Mutating a minibinder against bacterial thioredoxin

The target is bacterial thioredoxin, a small protein that reduces disulfides in other proteins.

Target sequence: MSDAIVHTSDASFEQDVLTADGPVLVDFWAAWCGPCKMIAPVLDELAQEYEGKIKICKMDVDANKETPAKFNIRGIPTLIIFKNGSAEGTKVGALSKAQLKEFIDANV

The binder is an 84-residue helical miniprotein. Starting sequence: RSRAEELLARMSPRQFARFIAYLFKANPELAYENPELASERQLEYQERLGFAEFAVLMKAAEEEEFDEELETIEEAAEYFARLR

This is the structural model for those sequences.
């Protein structure tokens, strides 16, 4: 289990993501979401590969209702990269590892 | 358009939720071989039905036990499209 992934919440999102000192990838997910489970092990791998380059956070949309509504999350998985408190890129749907790396690389 | 895609287009949200739950719980190999069908169709249902309502259906489907032996996406789509 990767210690690099931060499980963020409505209460900690500002600290974990918006005021972070670099780019942050946030994965909005839920336990009932099959495609979300498909990308989870890939994100664990990328968190180690991209240590020091991008911070990876996950938010459970069943446990947290405010932040997903604020960013108009209409489907999961949704991946958003934040830089300096601003959403810079969004991908919706399960992605392969190659696609995830491409998305991260384009936004860091 | 394939037969599976035609069946998926006609599924109710409840039928689709059970189909997806089956794939990811009981037959993940089929899910991984067909990620576009599983992911893009799920997003369409989430958008059409509303995220909160779709989440309720998926949570219920995730609690179901599946013992079906379905070998192809078409077989799975046919099976779940015929359920209530």
């Amino acid at each position: 289990m990767s210690d690099a992934i931060v499980h963020t919440s409505d209460a900690s999102f500002e600290q974990d993501v918006l005021t972070a000192d670099g780019p942050v990838l946030v994965d909005f997910w839920a336990a009932w979401c099959g495609p979300c489970k498909m990308i989870a092990p890939v994100l664990d791998e990328l968190a180690q590969e991209y240590e020091g380059k991008i911070k990876i956070c996950k938010m459970d949309v069943d446990a947290n209702k405010e932040t997903p509504a604020k960013f108009n999350i209409r489907g999961i998985p949704t991946l958003i990269i934040f830089k300096n408190g601003s959403a810079e890129g969004t991908k919706v749907g399960a992605l392969s590892k190659a696609q995830l790396k491409e998305f991260i690389d384009a936004n860091v | 358009r394939s037969r599976a895609e035609e069946l998926l287009a006609r599924m109710s949200p409840r039928q689709f939720a059970r189909f997806i739950a089956y794939l990811f719980k009981a037959n993940p190999e089929l899910a991984y071989e067909n990620p576009e069908l599983a992911s893009e169709r799920q997003l369409e249902y989430q958008e059409r039905l509303g995220f909160a309502e779709f989440a309720v259906l998926m949570k219920a489907a995730e609690e179901e036990e599946f013992d079906e032996e379905l070998e192809t996406i078409e077989e799975a789509a046919e099976y779940f499209a015929r359920l209530r």

The site on the target comprises W32 and C33, the helical residues G34, P35, K37 and M38, and neighboring patches at V61–D62, I73–I76 and V92–A94. The structures and binding effects described here may be plausible, but all are computed and none is measured. Each round mutates the best design so far, called the reference, and is judged against it.

Round 1. With Q46→Y in place, the binder is predicted to match the reference. In binder helix 4, Q46 rests on target G75 and hydrogen bonds to the backbone of target I76. Tyrosine gives up that bond but packs against both residues, while binder F54 loses contact with target W32. The new packing may offset the losses. The reference stays.

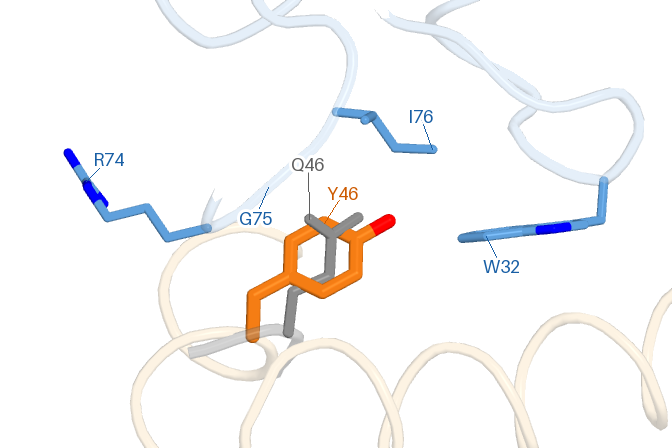
Q46→Y beside target W32, R74, G75 and I76, with the old side chain gray, the new one orange and target residues blue. Here and below, any dashes link polar atoms that lie close in one sampled model; some don't hold up in repeat predictions, and the text doesn't count them.

Round 2. Carrying Q46→W, the binder is predicted to bind less well than the reference. The model cannot place it reliably, so its contacts are unknown. Since tyrosine is tolerated, losing the hydrogen bond is an unlikely explanation by itself; the wider indole may not fit against target G75 and I76. Q46 is kept.

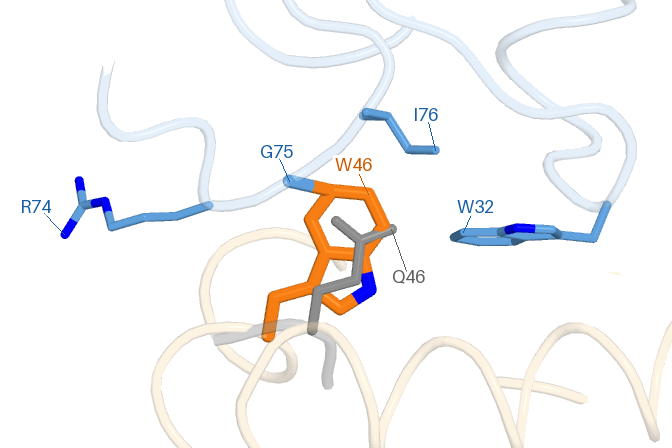
Q46→W near target W32, R74, G75 and I76.

Round 3. F24→K weakens predicted affinity for the target. F24, in binder helix 2, covers target G34, P35 and M38, and the lysine variant has no dependable docked position. A flexible, charged chain is probably a poor substitute for a ring on this nonpolar patch, especially near target K37. The mutation is dropped.

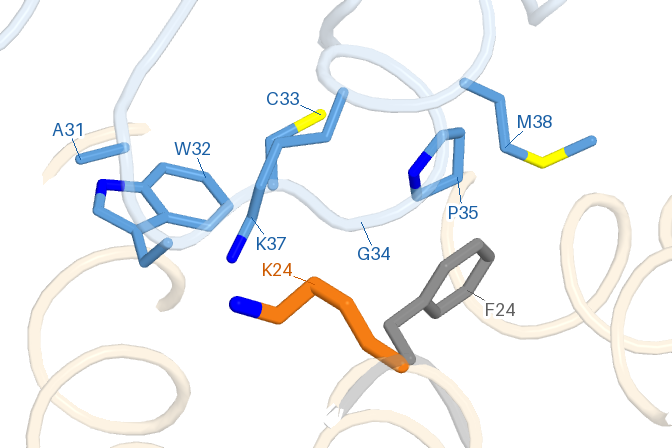
F24→K overlaid on the earlier pose, with target G34, P35, K37 and M38 among the residues drawn.

Round 4. The binder with E47→Q should bind about as avidly as the reference. E47, in binder helix 4, only grazes target R74, and glutamine makes no lasting contact. The negative charge seems to contribute little here, and the reference is unchanged.

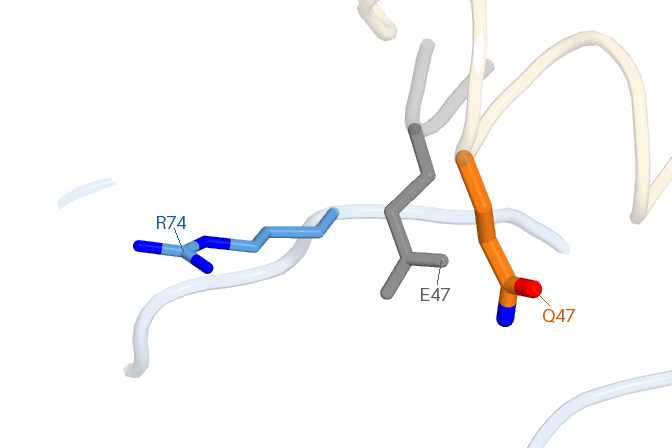
E47→Q near target R74.

Round 5. F24→K + S39→L + E47→Y on the binder: predicted binding is down against the reference. The variant docks too uncertainly to read. It removes the ring over target P35, the hydrogen bond from S39 in binder helix 4 to the backbone of target A94, and the glutamate near target R74. F24→K is unfavorable alone and could account for the result, so the other two cannot be judged. None is kept.

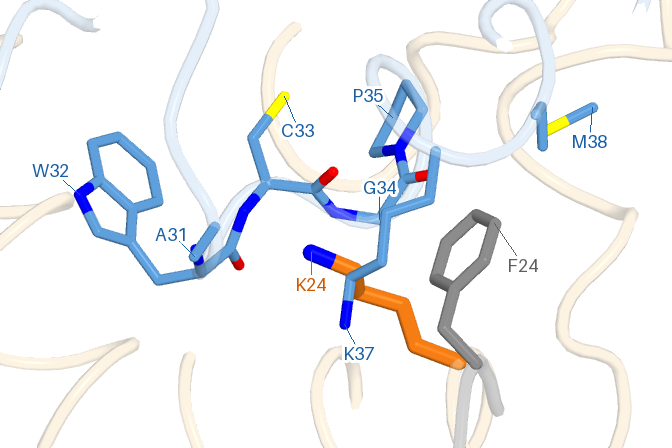
The F24→K mutation of this round, overlaid on the earlier pose near target G34, P35, K37 and M38.

Round 6. For the F51→A variant, binding probably persists about unchanged. F51, in binder helix 5, packs against target W32, V61, G75 and I76, whereas alanine merely brushes W32, and the binder shifts. Binder I20, F24 and Y32 gain contacts with target P35, A94 and L95, respectively. Meanwhile binder F24 leaves target G34, binder L43 leaves target V92, and binder Q46 loses its hydrogen bond. The rearrangement may compensate for the missing ring. The reference stays.

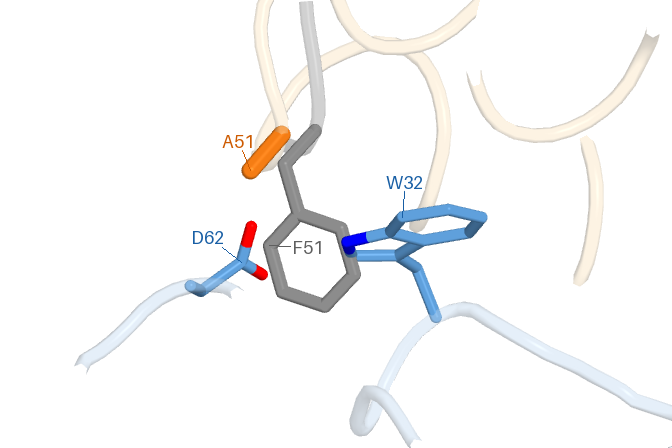
F51→A near target W32 and D62, with the old binder overlaid on the new pose.

Round 7. With S39→A in place, the binder is expected to perform like the reference. Alanine cannot make serine's hydrogen bond to target A94 and only skims target P35 and A94. Binder Q42 gains a hydrogen bond to the backbone of target I76, which may make up the difference. S39 remains.

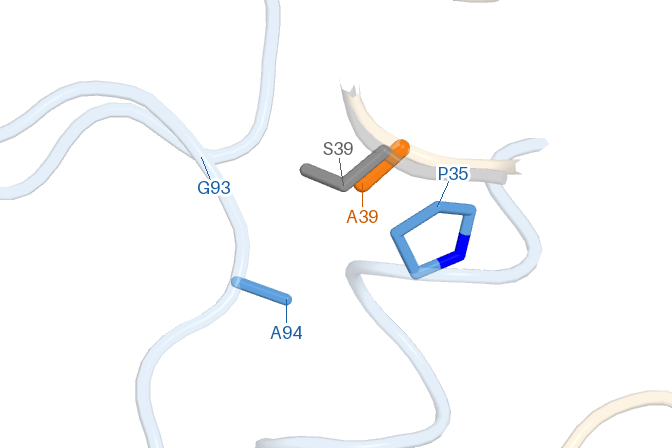
S39→A beside target P35, G93 and A94.

Round 8. Carrying T72→D, the binder is impaired in predicted binding. T72 lies in a binder loop with no stable contact to the target, yet the variant cannot be docked with confidence. The contacts do not explain this, and the mutation is discarded.

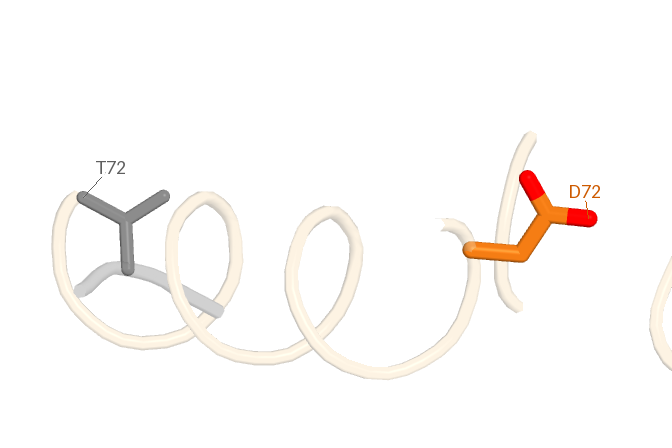
T72→D overlaid on the earlier pose, with no target residue near enough to draw.

Round 9. A55→F lowers the computed affinity. A55, in binder helix 5, lies against target W32, and phenylalanine leaves the binding position uncertain. The small methyl group probably lets the helix approach the indole closely, whereas a ring would crowd it. A55 is kept.

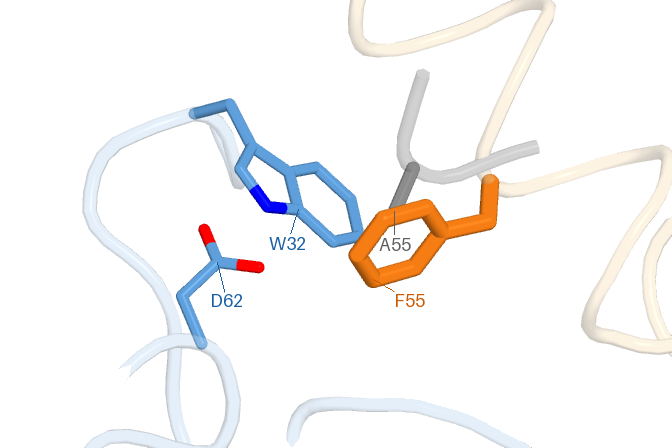
A55→F beside target W32 and D62.

Round 10. The binder with L43→M + Q46→M + A55→F should bind less avidly than the reference. L43, in binder helix 4, normally lies across target G75, V92 and G93, and methionine at 46 cannot make glutamine's hydrogen bond. No reliable complex emerges. Because A55→F is unfavorable alone, the methionines cannot be assessed. All three are dropped.

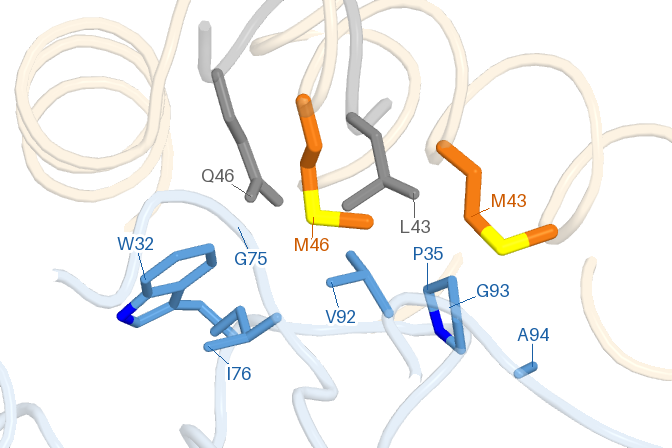
L43→M + Q46→M among target W32, P35, G75, I76, V92, G93 and A94.

Round 11. Q42→F on the binder: modelled binding is up against the reference. Q42, in binder helix 4, packs only against target P35. Phenylalanine keeps that contact and extends to target W32 and C33. A flat hydrocarbon ring likely suits this tryptophan, cysteine and proline surface better than a polar amide does, burying more of it. The variant becomes the reference.

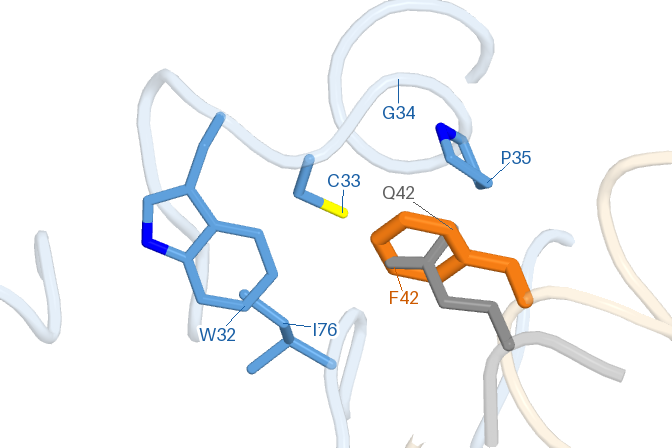
Q42→F beside target W32, C33, G34, P35 and I76.

Round 12. For the S39→N variant, binding probably stays as it is. In this reference, binder S39 only lightly touches target P35 and A94. Asparagine packs against target G93 and A94 and hydrogen bonds to the A94 backbone, and a salt bridge appears between binder E62 and target K37. As with alanine, changing this hydrogen bond seems to matter little, perhaps because water competes for it. S39 stays.

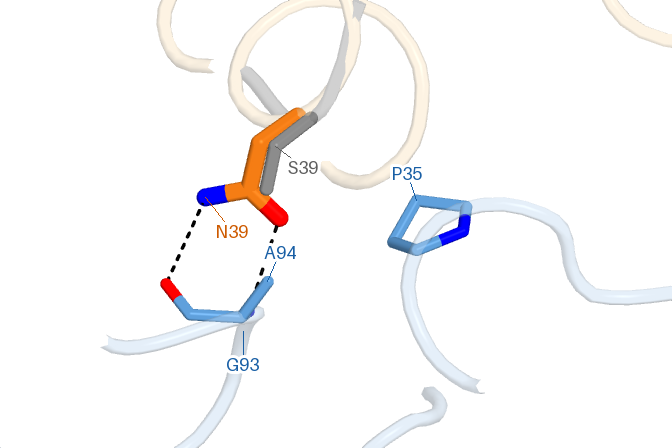
S39→N beside target P35, G93 and A94.

Round 13. With F51→Y in place, the binder is predicted to underperform the reference. Binder F51 now contacts target W32, V61, R74, G75 and I76; tyrosine loses R74 and G75. The variant gains the salt bridge from binder E62 to target K37, and binder K59 no longer sits near the like-charged target K65, but these are apparently not enough. The hydroxyl may be hard to accommodate in this largely nonpolar recess. It is not kept.

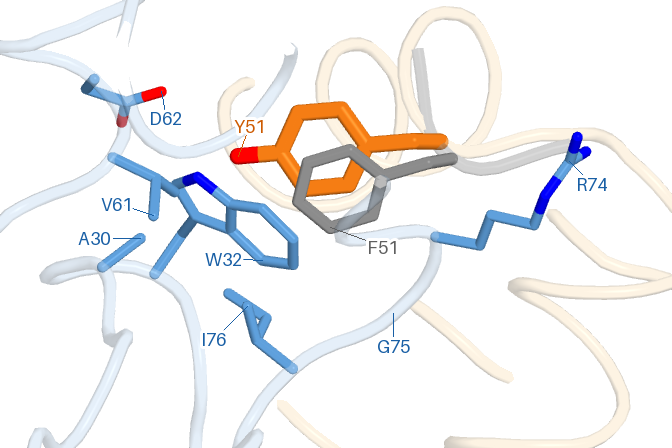
F51→Y among target W32, V61, R74, G75 and I76.

Round 14. Carrying F51→I, the binder is improved in predicted binding. Isoleucine keeps target W32, R74 and G75, gives up V61 and I76, and reaches I73. Binder L43 gains target G75, and binder Q46 gains packing on target W32 and I76. Binder K59 is no longer close to target K65, and the binder's own P35 leaves target M38. A compact branched chain may let helix 4 settle closer while still supplying packing that alanine lacks. This is the new reference.

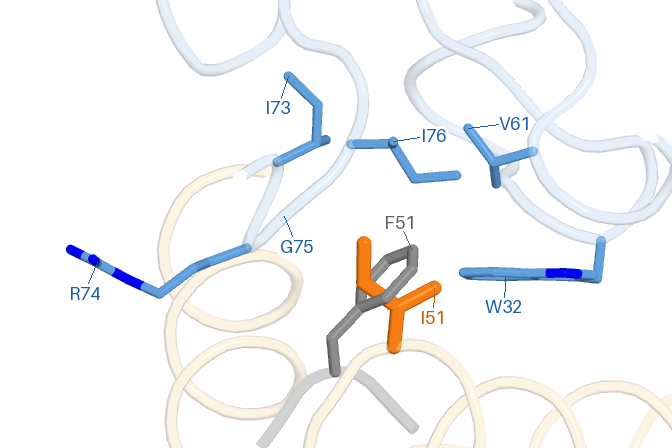
F51→I among target W32, V61, I73, R74, G75 and I76.

Round 15. S39→N + I51→F + K59→R weakens the expected affinity. Binder N39 keeps the hydrogen bond to target A94 that serine makes in this reference. R59, in binder helix 5, retains lysine's packing on target W32 and salt bridge to target D62, but approaches the positive target K65. Binder F51 trades target I73 for V61 and I76. Binder F24, L43 and Q46 lose target P35, G75 and W32, respectively, while binder P35 regains target M38. Undoing round 14 is a plausible cause, though it is not isolated here. The reference stays.

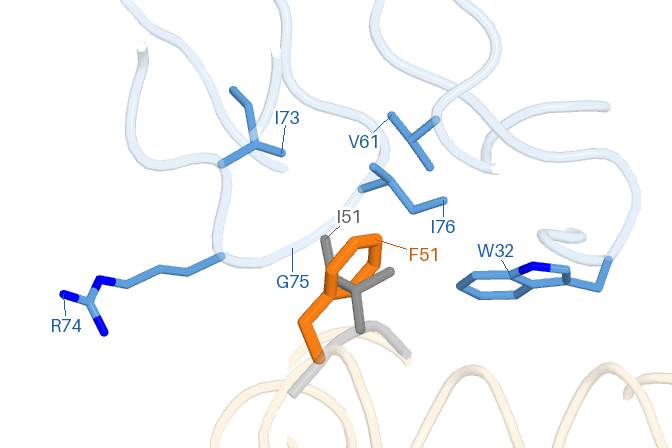
The I51→F mutation of this round among target W32, V61, I73, R74, G75 and I76.

Round 16. The binder with F24→I + E47→F + K59→R should bind less tightly than the reference. Binder I24 reaches only target G34, uncovering part of the patch by losing P35 and M38, although binder P35 picks up M38. Binder F47 packs on target R74, as glutamate does in this reference. Binder R59 keeps the salt bridge to target D62 but leaves W32. Lost packing at 24 or 59 could be responsible, and the two cannot be separated. None is retained.

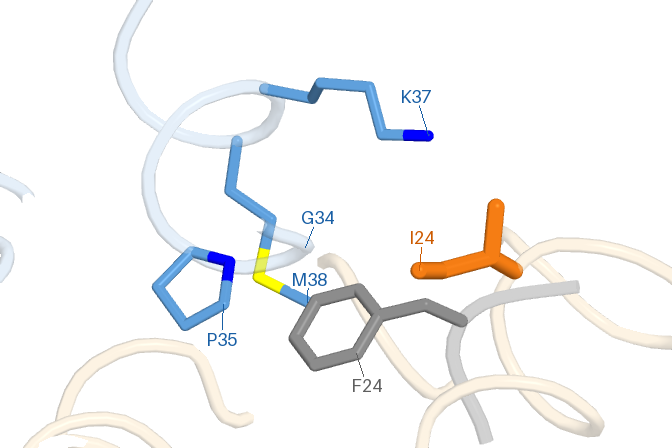
The F24→I mutation of this round beside target G34, P35, K37 and M38.

Round 17. F24→Y + Y32→H + F54→A on the binder: predicted binding is up against the reference. Binder Y24 covers target G34, P35 and M38 as phenylalanine did, and H32, in binder helix 3, preserves tyrosine's contact with target M38. In binder helix 5, A54 gives up the contact F54 made with target W32. These contacts do not explain the gain, and no single mutation can be credited. All three enter the reference.

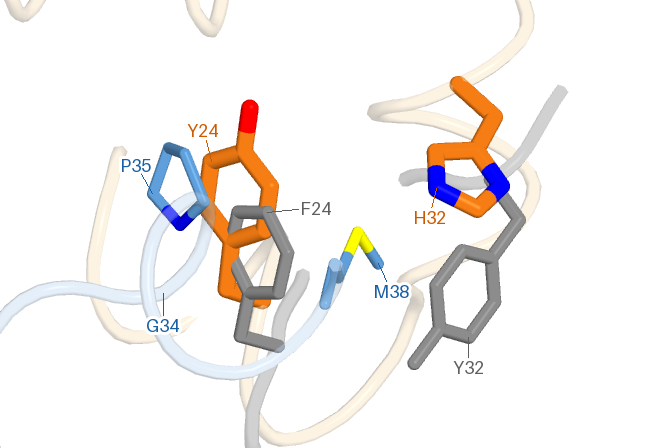
F24→Y + Y32→H beside target G34, P35 and M38.

Round 18. For the I51→F variant, binding probably deteriorates. The ring again reaches target V61 and I76 at the expense of I73, and binder Q46 loses target W32. This isolated reversal agrees with round 14 and suggests that how a side chain lets its neighbors fit matters more than how much it touches. I51 stays.

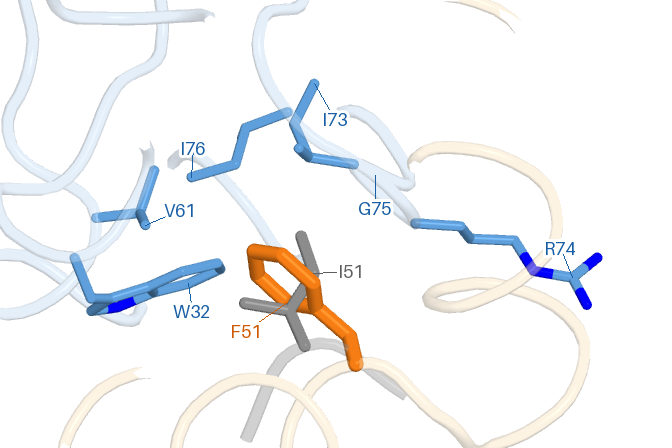
I51→F among target W32, V61, I73, R74, G75 and I76.

The best design overall is that of round 17, carrying F24→Y + Y32→H + Q42→F + F51→I + F54→A. It is predicted to bind far better than the start, with a confidently modelled interface.

Final sequence: RSRAEELLARMSPRQFARFIAYLYKANPELAHENPELASERFLEYQERLGIAEAAVLMKAAEEEEFDEELETIEEAAEYFARLR

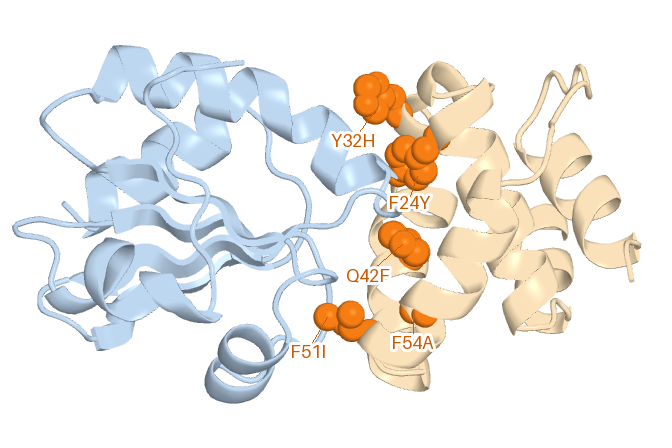
The final complex, with the target pale blue, the binder pale orange and side chains that differ from the start as orange spheres.

For this target, the predictions favor close, mostly nonpolar packing around its W32 and P35. They prefer phenylalanine at binder 42, against target W32, C33 and P35, and isoleucine at binder 51, between target W32 and the I73–G75 loop. They also favor an aromatic ring at binder 24, over target G34, P35 and M38, and a small residue at binder 55, facing target W32.

The remaining modelled interface includes binder H32 on target M38, binder L43 on target G75, V92 and G93, and binder Q46 bonded to the target I76 backbone. Binder M58, K59 and E62 line target W32, with K59 and E62 forming salt bridges to target D62 and K37, respectively. Most of these were never varied alone, so their necessity is unknown. Binder positions 39 and 47 appear tolerant of the modest single changes tried.

The predictions argue against lysine at binder 24, tryptophan at 46, phenylalanine or tyrosine at 51, phenylalanine at 55 and, for reasons the interface does not reveal, aspartate at 72.